Student: The target is an Hpt domain-containing protein from Oceanobacter: MSSPVHFDADSLKLLKDVMEEEFDELIGLFVADSEERLPVMKAALQQQLAGELMSQAHSFKGASGNVCAVTLSEYNRQLEDHLRSASETSQYDWPLLTRLLDEVETEYLAVRRVIDDGL

The starting nanobody, numbered sequentially along its chain, is: QVQLQESGGGLVQAGDSLRLSCAASGRGASKYAMGWFRQAPGKEREFVAASGRSTYYADSVKGRFTISRNNAKNTVYLQMNSLKPEDTAVYYCVAALGPILPFQIDEDNFEYWGQGTQVTVSS

Co-folded model of the target and the binder:
Amino acid sequence: MSSPVHFDADSLKLLKDVMEEEFDELIGLFVADSEERLPVMKAALQQQLAGELMSQAHSFKGASGNVCAVTLSEYNRQLEDHLRSASETSQYDWPLLTRLLDEVETEYLAVRRVIDDGL
Amino acid sequence: QVQLQESGGGLVQAGDSLRLSCAASGRGASKYAMGWFRQAPGKEREFVAASGRSTYYADSVKGRFTISRNNAKNTVYLQMNSLKPEDTAVYYCVAALGPILPFQIDEDNFEYWGQGTQVTVSS
Repeated sequence: MSSPVHFDADSLKLLKDVMEEEFDELIGLFVADSEERLPVMKAALQQQLAGELMSQAHSFKGASGNVCAVTLSEYNRQLEDHLRSASETSQYDWPLLTRLLDEVETEYLAVRRVIDDGL
Repeated sequence: QVQLQESGGGLVQAGDSLRLSCAASGRGASKYAMGWFRQAPGKEREFVAASGRSTYYADSVKGRFTISRNNAKNTVYLQMNSLKPEDTAVYYCVAALGPILPFQIDEDNFEYWGQGTQVTVSS
């Protein structure tokens, strides 16, 4: 089974070309923001604060996409979509949401390793 | 995280002008591209304008709306001229990390959204 694609290589190359010397600062902001966000998401899940968790997933989806972290963005989209659907009936599948947030965190850690190894 | 604060909405007559403002604050706010979406009643959110490394406009507003930015204040402005009843909507300030390339102009790529400000254009 092949490893998941963490970054879209072609989009990442374009982003590096556009940003030039500012690229490292951009990635640093993404990492700092993500590491501030993940504990907030975990706390929201534990406290069953579905609205806050959905808002965080939306923002994480966007931030991930903008740094070309396509799998992380997709996992946040899945988390957001499930929360939006559940909000219509106020019937939440918290075990599923827990698994989806675990996927987000696991993928973030993989993304962080790639960043640490050098983009 | 980035916080967005909008102002400037209101009720005007067709043909009038209106200027929206949105100030961004928070870690790295100066590195966030900013823009505007709008949502008319019963319609999907629609891109209006964005100010990144370049400036982009929806076809429906080209020539009438101008986006500008004061980098020292991290504030984006939307000057709306020749307003039409069709421009009636809630206008949302949006922000995205990075330069905003044309293929990134999608509501899913804007990670921060303001609360929205109502613009109503009467005939």

Tutor: All structures and effects here are a model's predictions, plausible but untested by experiment.

Student: The nanobody's Gln104, in CDR3, only grazes the target's Asn66. What does asparagine in place of Gln104 do?

Tutor: It is predicted to be harmless, without improving on the start. The shorter amide makes no lasting contact, but there was probably little to lose.

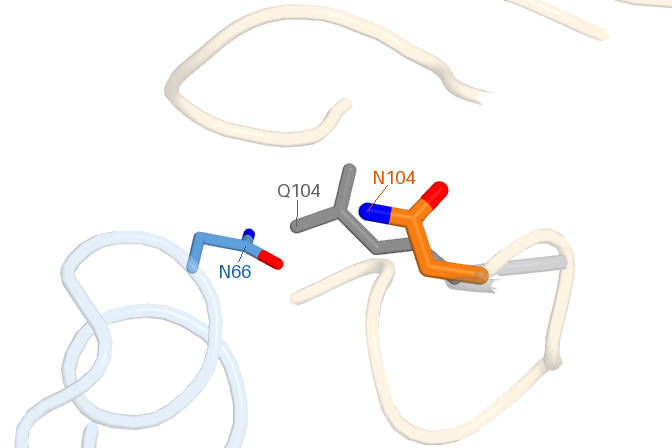
Asparagine (orange) in place of Gln104 (gray), with the target's Asn66 (blue). Throughout, dashed lines are the polar contacts of just the one model drawn; the text counts only contacts that most of the models share.

Student: Phe110 in CDR3 hydrogen-bonds through its backbone to the target's His58. What about tyrosine in its place?

Tutor: The prediction is a harmful effect. Tyr110 merely brushes the target's Gly62 and Asn66, and the nanobody shifts, gaining some contacts but losing the salt bridges from its Arg27 and Lys31. The added hydroxyl may fit the original pose poorly.

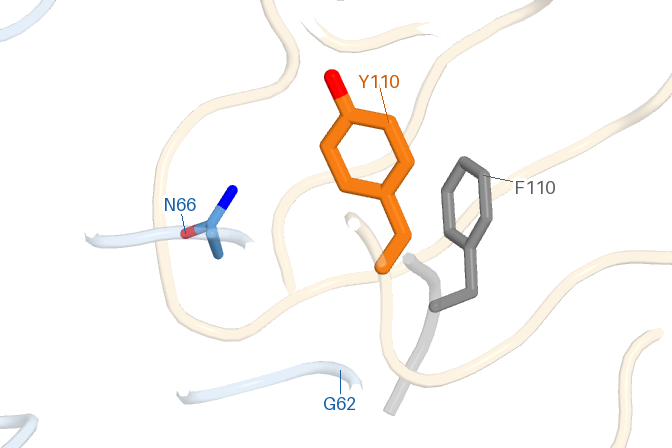
Tyrosine in place of Phe110, with the target's Gly62 and Asn66.

Student: Lys31 in CDR1 lies against the target's Glu25 and Leu29, forming a salt bridge with the former. And isoleucine in place of Lys31?

Tutor: That is predicted to be very harmful. Ile31 keeps no stable contact, and the nanobody's Phe110 loses its backbone bond. Lysine probably suits this spot because its long chain reaches the leucine while its charge pairs with the glutamate.

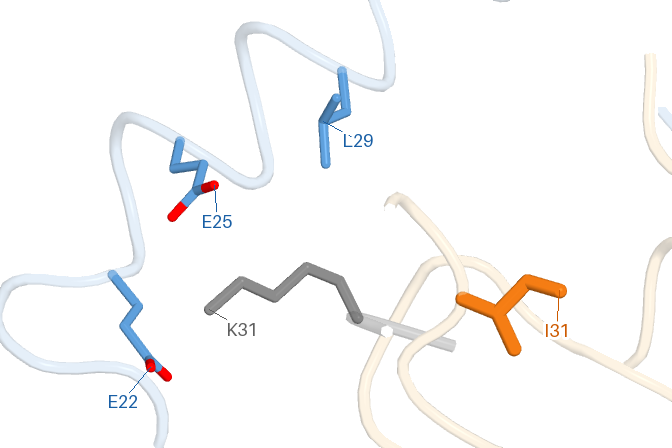
Isoleucine in place of Lys31, with the target's Glu22, Glu25 and Leu29.

Student: Leu97 in CDR3 nestles against the target's Leu26, Leu29 and Phe30, and its backbone bonds to Asn66. How does isoleucine fare in its place?

Tutor: It comes out as harmless, so the start remains the running best. Ile97 keeps those contacts and adds the target's Ala63 and more of Asn66, with gains and losses elsewhere. This greasy patch seems to accept either isomer.

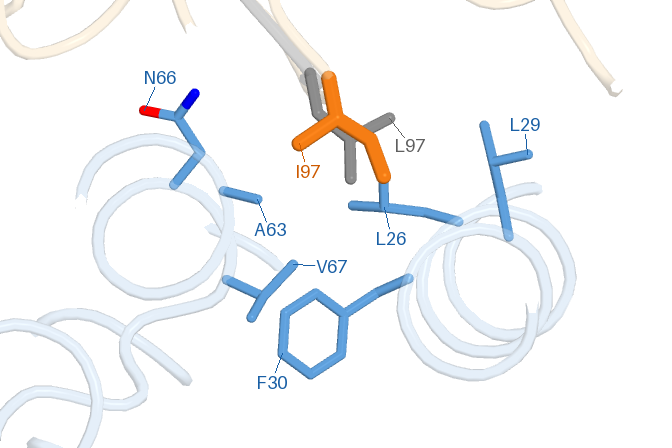
Isoleucine in place of Leu97, with the target's Leu26, Leu29, Phe30, Ala63 and Asn66.

Student: Tyr32 in CDR1 scarcely reaches the target's Asp33. What about aspartate in place of Tyr32?

Tutor: This substitution is predicted to be very harmful. The mutant cannot be placed reliably on the target, so there are no contacts to interpret. Repulsion between the two aspartates is one possibility, and loss of the ring's support for the loop is another.

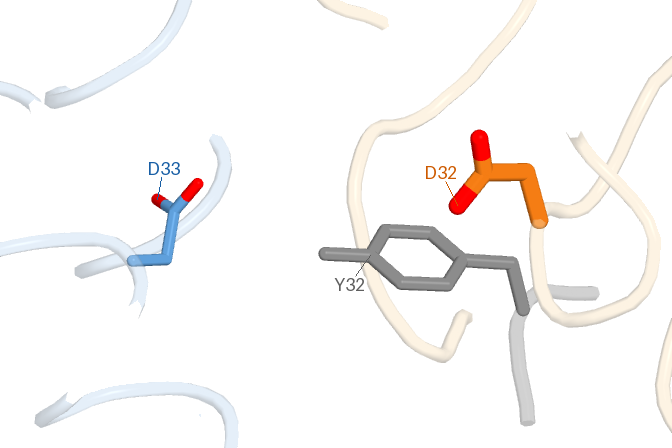
Aspartate in place of Tyr32, with the target's Asp33.

Student: Pro99 in CDR3 rests on the target's Leu15, Val18 and Met19. What happens with tyrosine in its place?

Tutor: It is expected to be harmful. Tyr99 keeps Val18 and Met19 but misses Leu15, and the nanobody's Arg53 comes off Val18. Compact, rigid proline may shape the loop to this surface better.

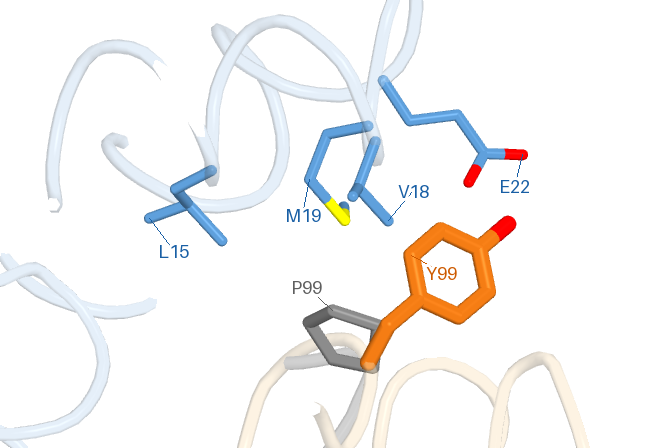
Tyrosine in place of Pro99, with the target's Leu15, Val18, Met19 and Glu22.

Student: What about leucine in place of Phe110, whose backbone bonds to the target's His58?

Tutor: Leucine is predicted to be harmful. The backbone bond survives, so the contacts do not explain the decline.

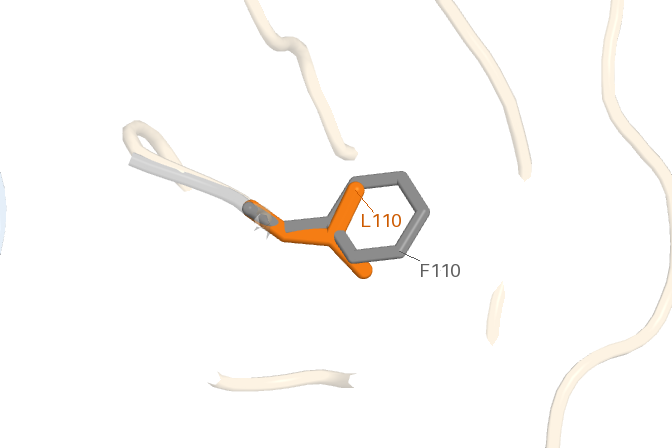
Leucine in place of Phe110, with no target residue near enough to show.

Student: Arg53 in CDR2 touches the target's Val18 and forms a salt bridge with Glu22. What does aspartate do in its place?

Tutor: The charge reversal is predicted to be harmless, though no improvement. Asp53 loses the bridge and only skims Val18, which suggests these contacts contribute little.

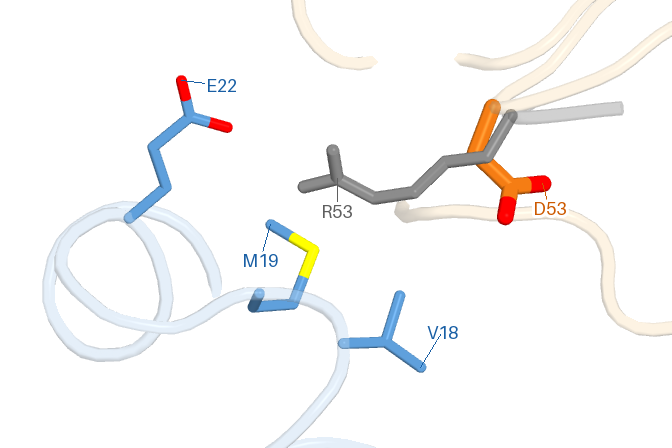
Aspartate in place of Arg53, with the target's Val18, Met19 and Glu22.

Student: Leu101 in CDR3 sits against the target's Leu14 and Val18. And serine in place of Leu101?

Tutor: A harmful change, by the prediction. Ser101 makes no lasting contact, and the nanobody's Phe103 also loses Leu14. A small polar side chain probably cannot hold this hydrophobic cluster together.

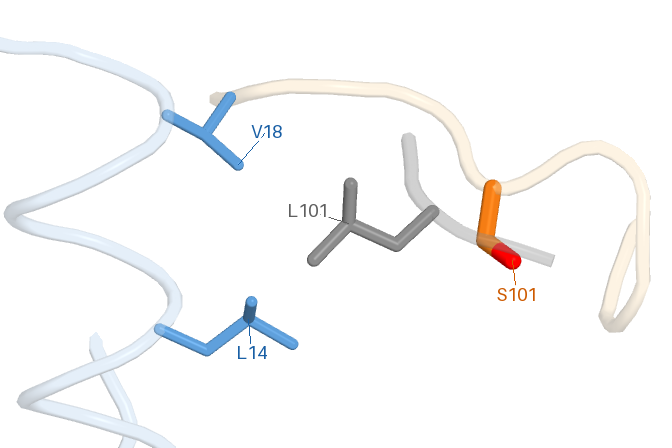
Serine in place of Leu101, with the target's Leu14 and Val18.

Student: Back at Pro99, on the target's Leu15, Val18 and Met19, what about arginine in its place?

Tutor: That is predicted to be harmful. Arg99 gains a salt bridge with the target's Glu22 but, like tyrosine, loses Leu15. The new charge pair apparently cannot make up for proline's fit.

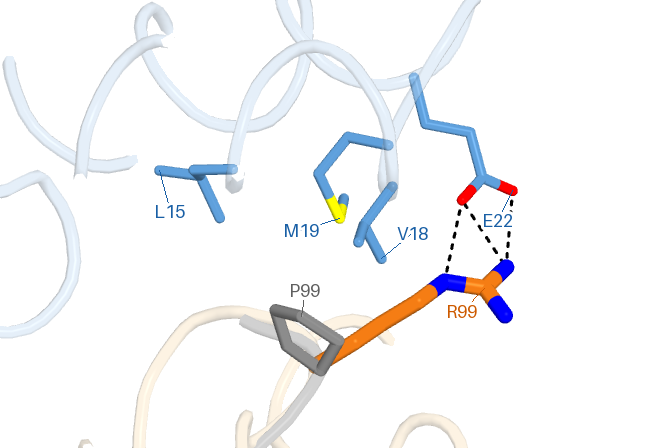
Arginine in place of Pro99, with the target's Leu15, Val18, Met19 and Glu22.

Student: And leucine in place of Arg53, which contacts the target's Val18 and Glu22?

Tutor: The predicted effect is neutral, and the start is still the running best. Leu53 lies against Val18 with no salt bridge, again suggesting that this bridge is dispensable.

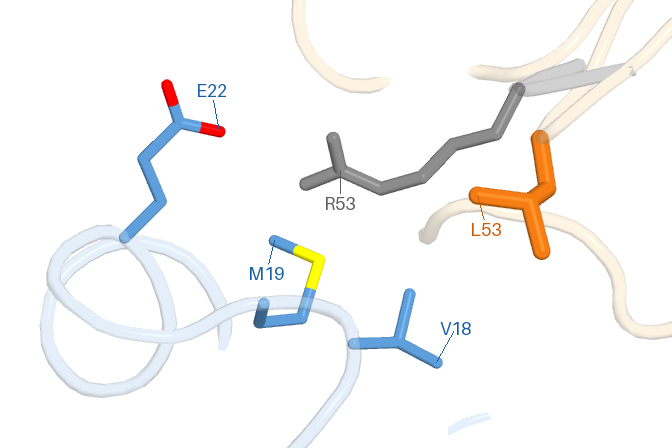
Leucine in place of Arg53, with the target's Val18, Met19 and Glu22.

Student: Gly28 in CDR1 makes only glancing contact with the target's Leu29. What does arginine in place of Gly28 do?

Tutor: It is predicted to be helpful, and this mutant becomes the running best. Arg28 forms salt bridges with the target's Asp33 and Glu36, while some CDR3 contacts rearrange. A long, positive side chain likely exploits an acidic patch that glycine cannot reach.

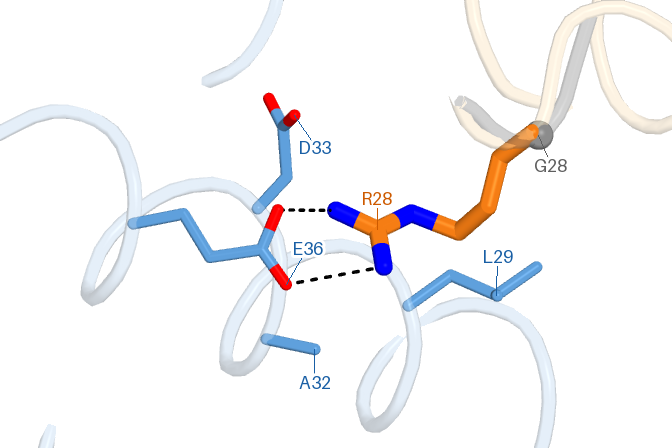
Arginine in place of Gly28, with the old nanobody overlaid on the new pose beside the target's Leu29, Ala32, Asp33 and Glu36.

Student: Glu111 in CDR3 forms a salt bridge with the target's Arg37 but lies near Asp33. It also touches Ser59, Gly62 and Ala63, with a backbone bond to Ser59. Keeping Arg28, what about methionine in place of Glu111?

Tutor: The prediction is helpful, so Met111 joins Arg28 in the running best. It keeps the packing and backbone bond but gives up the bridge. The nanobody's Leu97 gains contacts with the target's Phe30 and Asn66, although Arg28 loses Asp33. Removing a negative charge near Asp33, while still covering the small residues, probably outweighs the lost bridges.

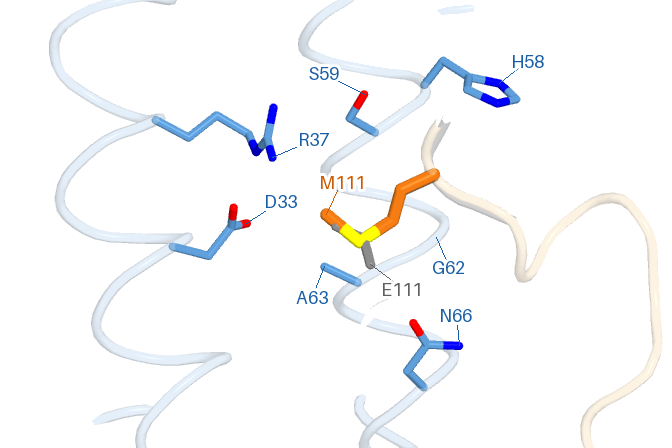
Methionine in place of Glu111, with the target's Asp33, Arg37, Ser59, Gly62 and Ala63.

Student: In that double mutant, Phe110 still has its backbone bond to the target's His58. How does methionine fare in its place?

Tutor: Methionine is predicted to be helpful and is carried forward. The contacts are unchanged and offer no explanation. A flexible, unbranched chain may settle more easily than a ring or leucine, though tyrosine and leucine were tried without Arg28 and Met111.

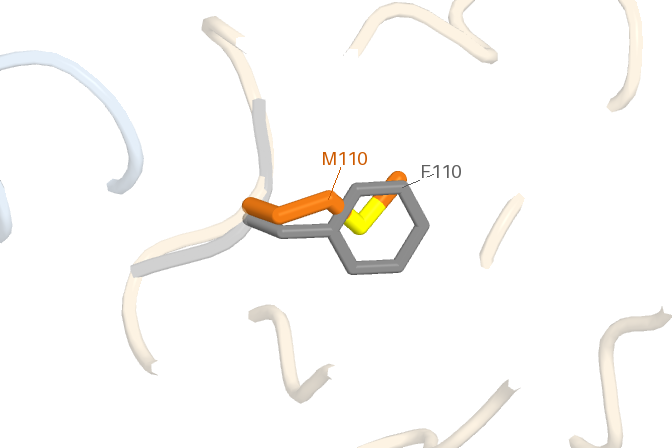
Methionine in place of Phe110, with no target residue near enough to show.

Student: Tyr112 in CDR3 hydrogen-bonds to the target's Arg37 and leans on Ser59. What about asparagine in its place?

Tutor: Against the triple mutant, it is predicted to be very harmful. Asn112 hydrogen-bonds to Ser59 but loses both the packing and Arg37. Tyrosine's reach and broad ring seem to matter.

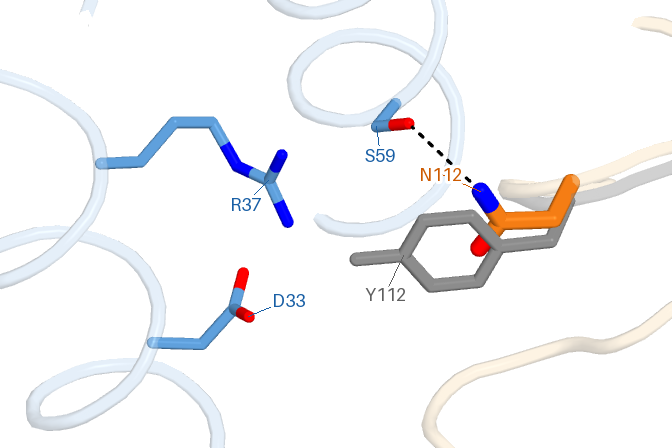
Asparagine in place of Tyr112, with the target's Asp33, Arg37 and Ser59.

Student: Met111 covers the target's Ser59, Gly62 and Ala63, with its backbone bonded to Ser59. And isoleucine in place of Met111?

Tutor: The expected effect is harmful, so methionine stays. Ile111 loses Gly62, and the nanobody's Asn109, Met110 and Tyr112 each lose a contact, though its Gln1 gains some. Branching close to the backbone may keep this stretch from lying snugly against the helix.

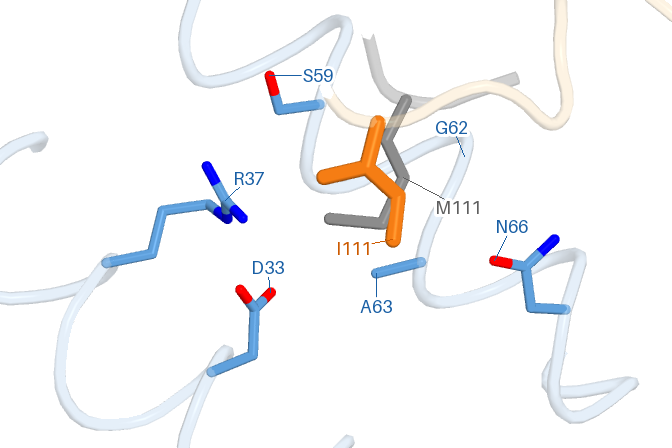
Isoleucine in place of Met111, with the target's Asp33, Arg37, Ser59, Gly62 and Ala63.

Student: Which design is best overall?

Tutor: The mutant with arginine in place of Gly28 and methionine in place of both Phe110 and Glu111. It is predicted to be far better than the start, with a confidently modelled interface: QVQLQESGGGLVQAGDSLRLSCAASGRRASKYAMGWFRQAPGKEREFVAASGRSTYYADSVKGRFTISRNNAKNTVYLQMNSLKPEDTAVYYCVAALGPILPFQIDEDNMMYWGQGTQVTVSS

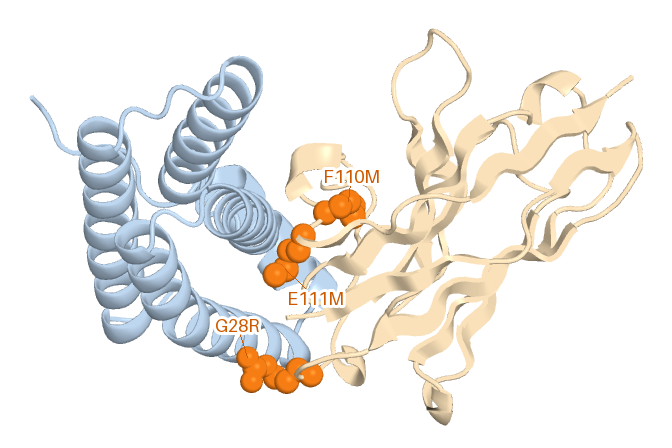
The whole final complex, with the target pale blue, the nanobody pale orange and the substituted side chains as orange spheres.

Student: What does this target want from a binder?

Tutor: In CDR1, the predictions favor long, positive side chains at 28 and 31, facing the target's acidic Glu25, Asp33 and Glu36. In CDR3, they favor leucine or isoleucine at 97, proline at 99 and leucine at 101 against the hydrophobic helix faces. They also favor flexible methionines at 110 and 111, and tyrosine at 112 to reach the target's Arg37. The nanobody's positions 53 and 104 tolerate the substitutions tried.

The predictions argue most strongly against isoleucine at 31, aspartate at 32 and asparagine at 112. They also disfavor large residues at 99, serine at 101, tyrosine or leucine at 110, and glutamate or isoleucine at 111. A salt bridge alone is a poor guide, since its predicted worth depends on the neighboring charges and on how the whole side chain fits.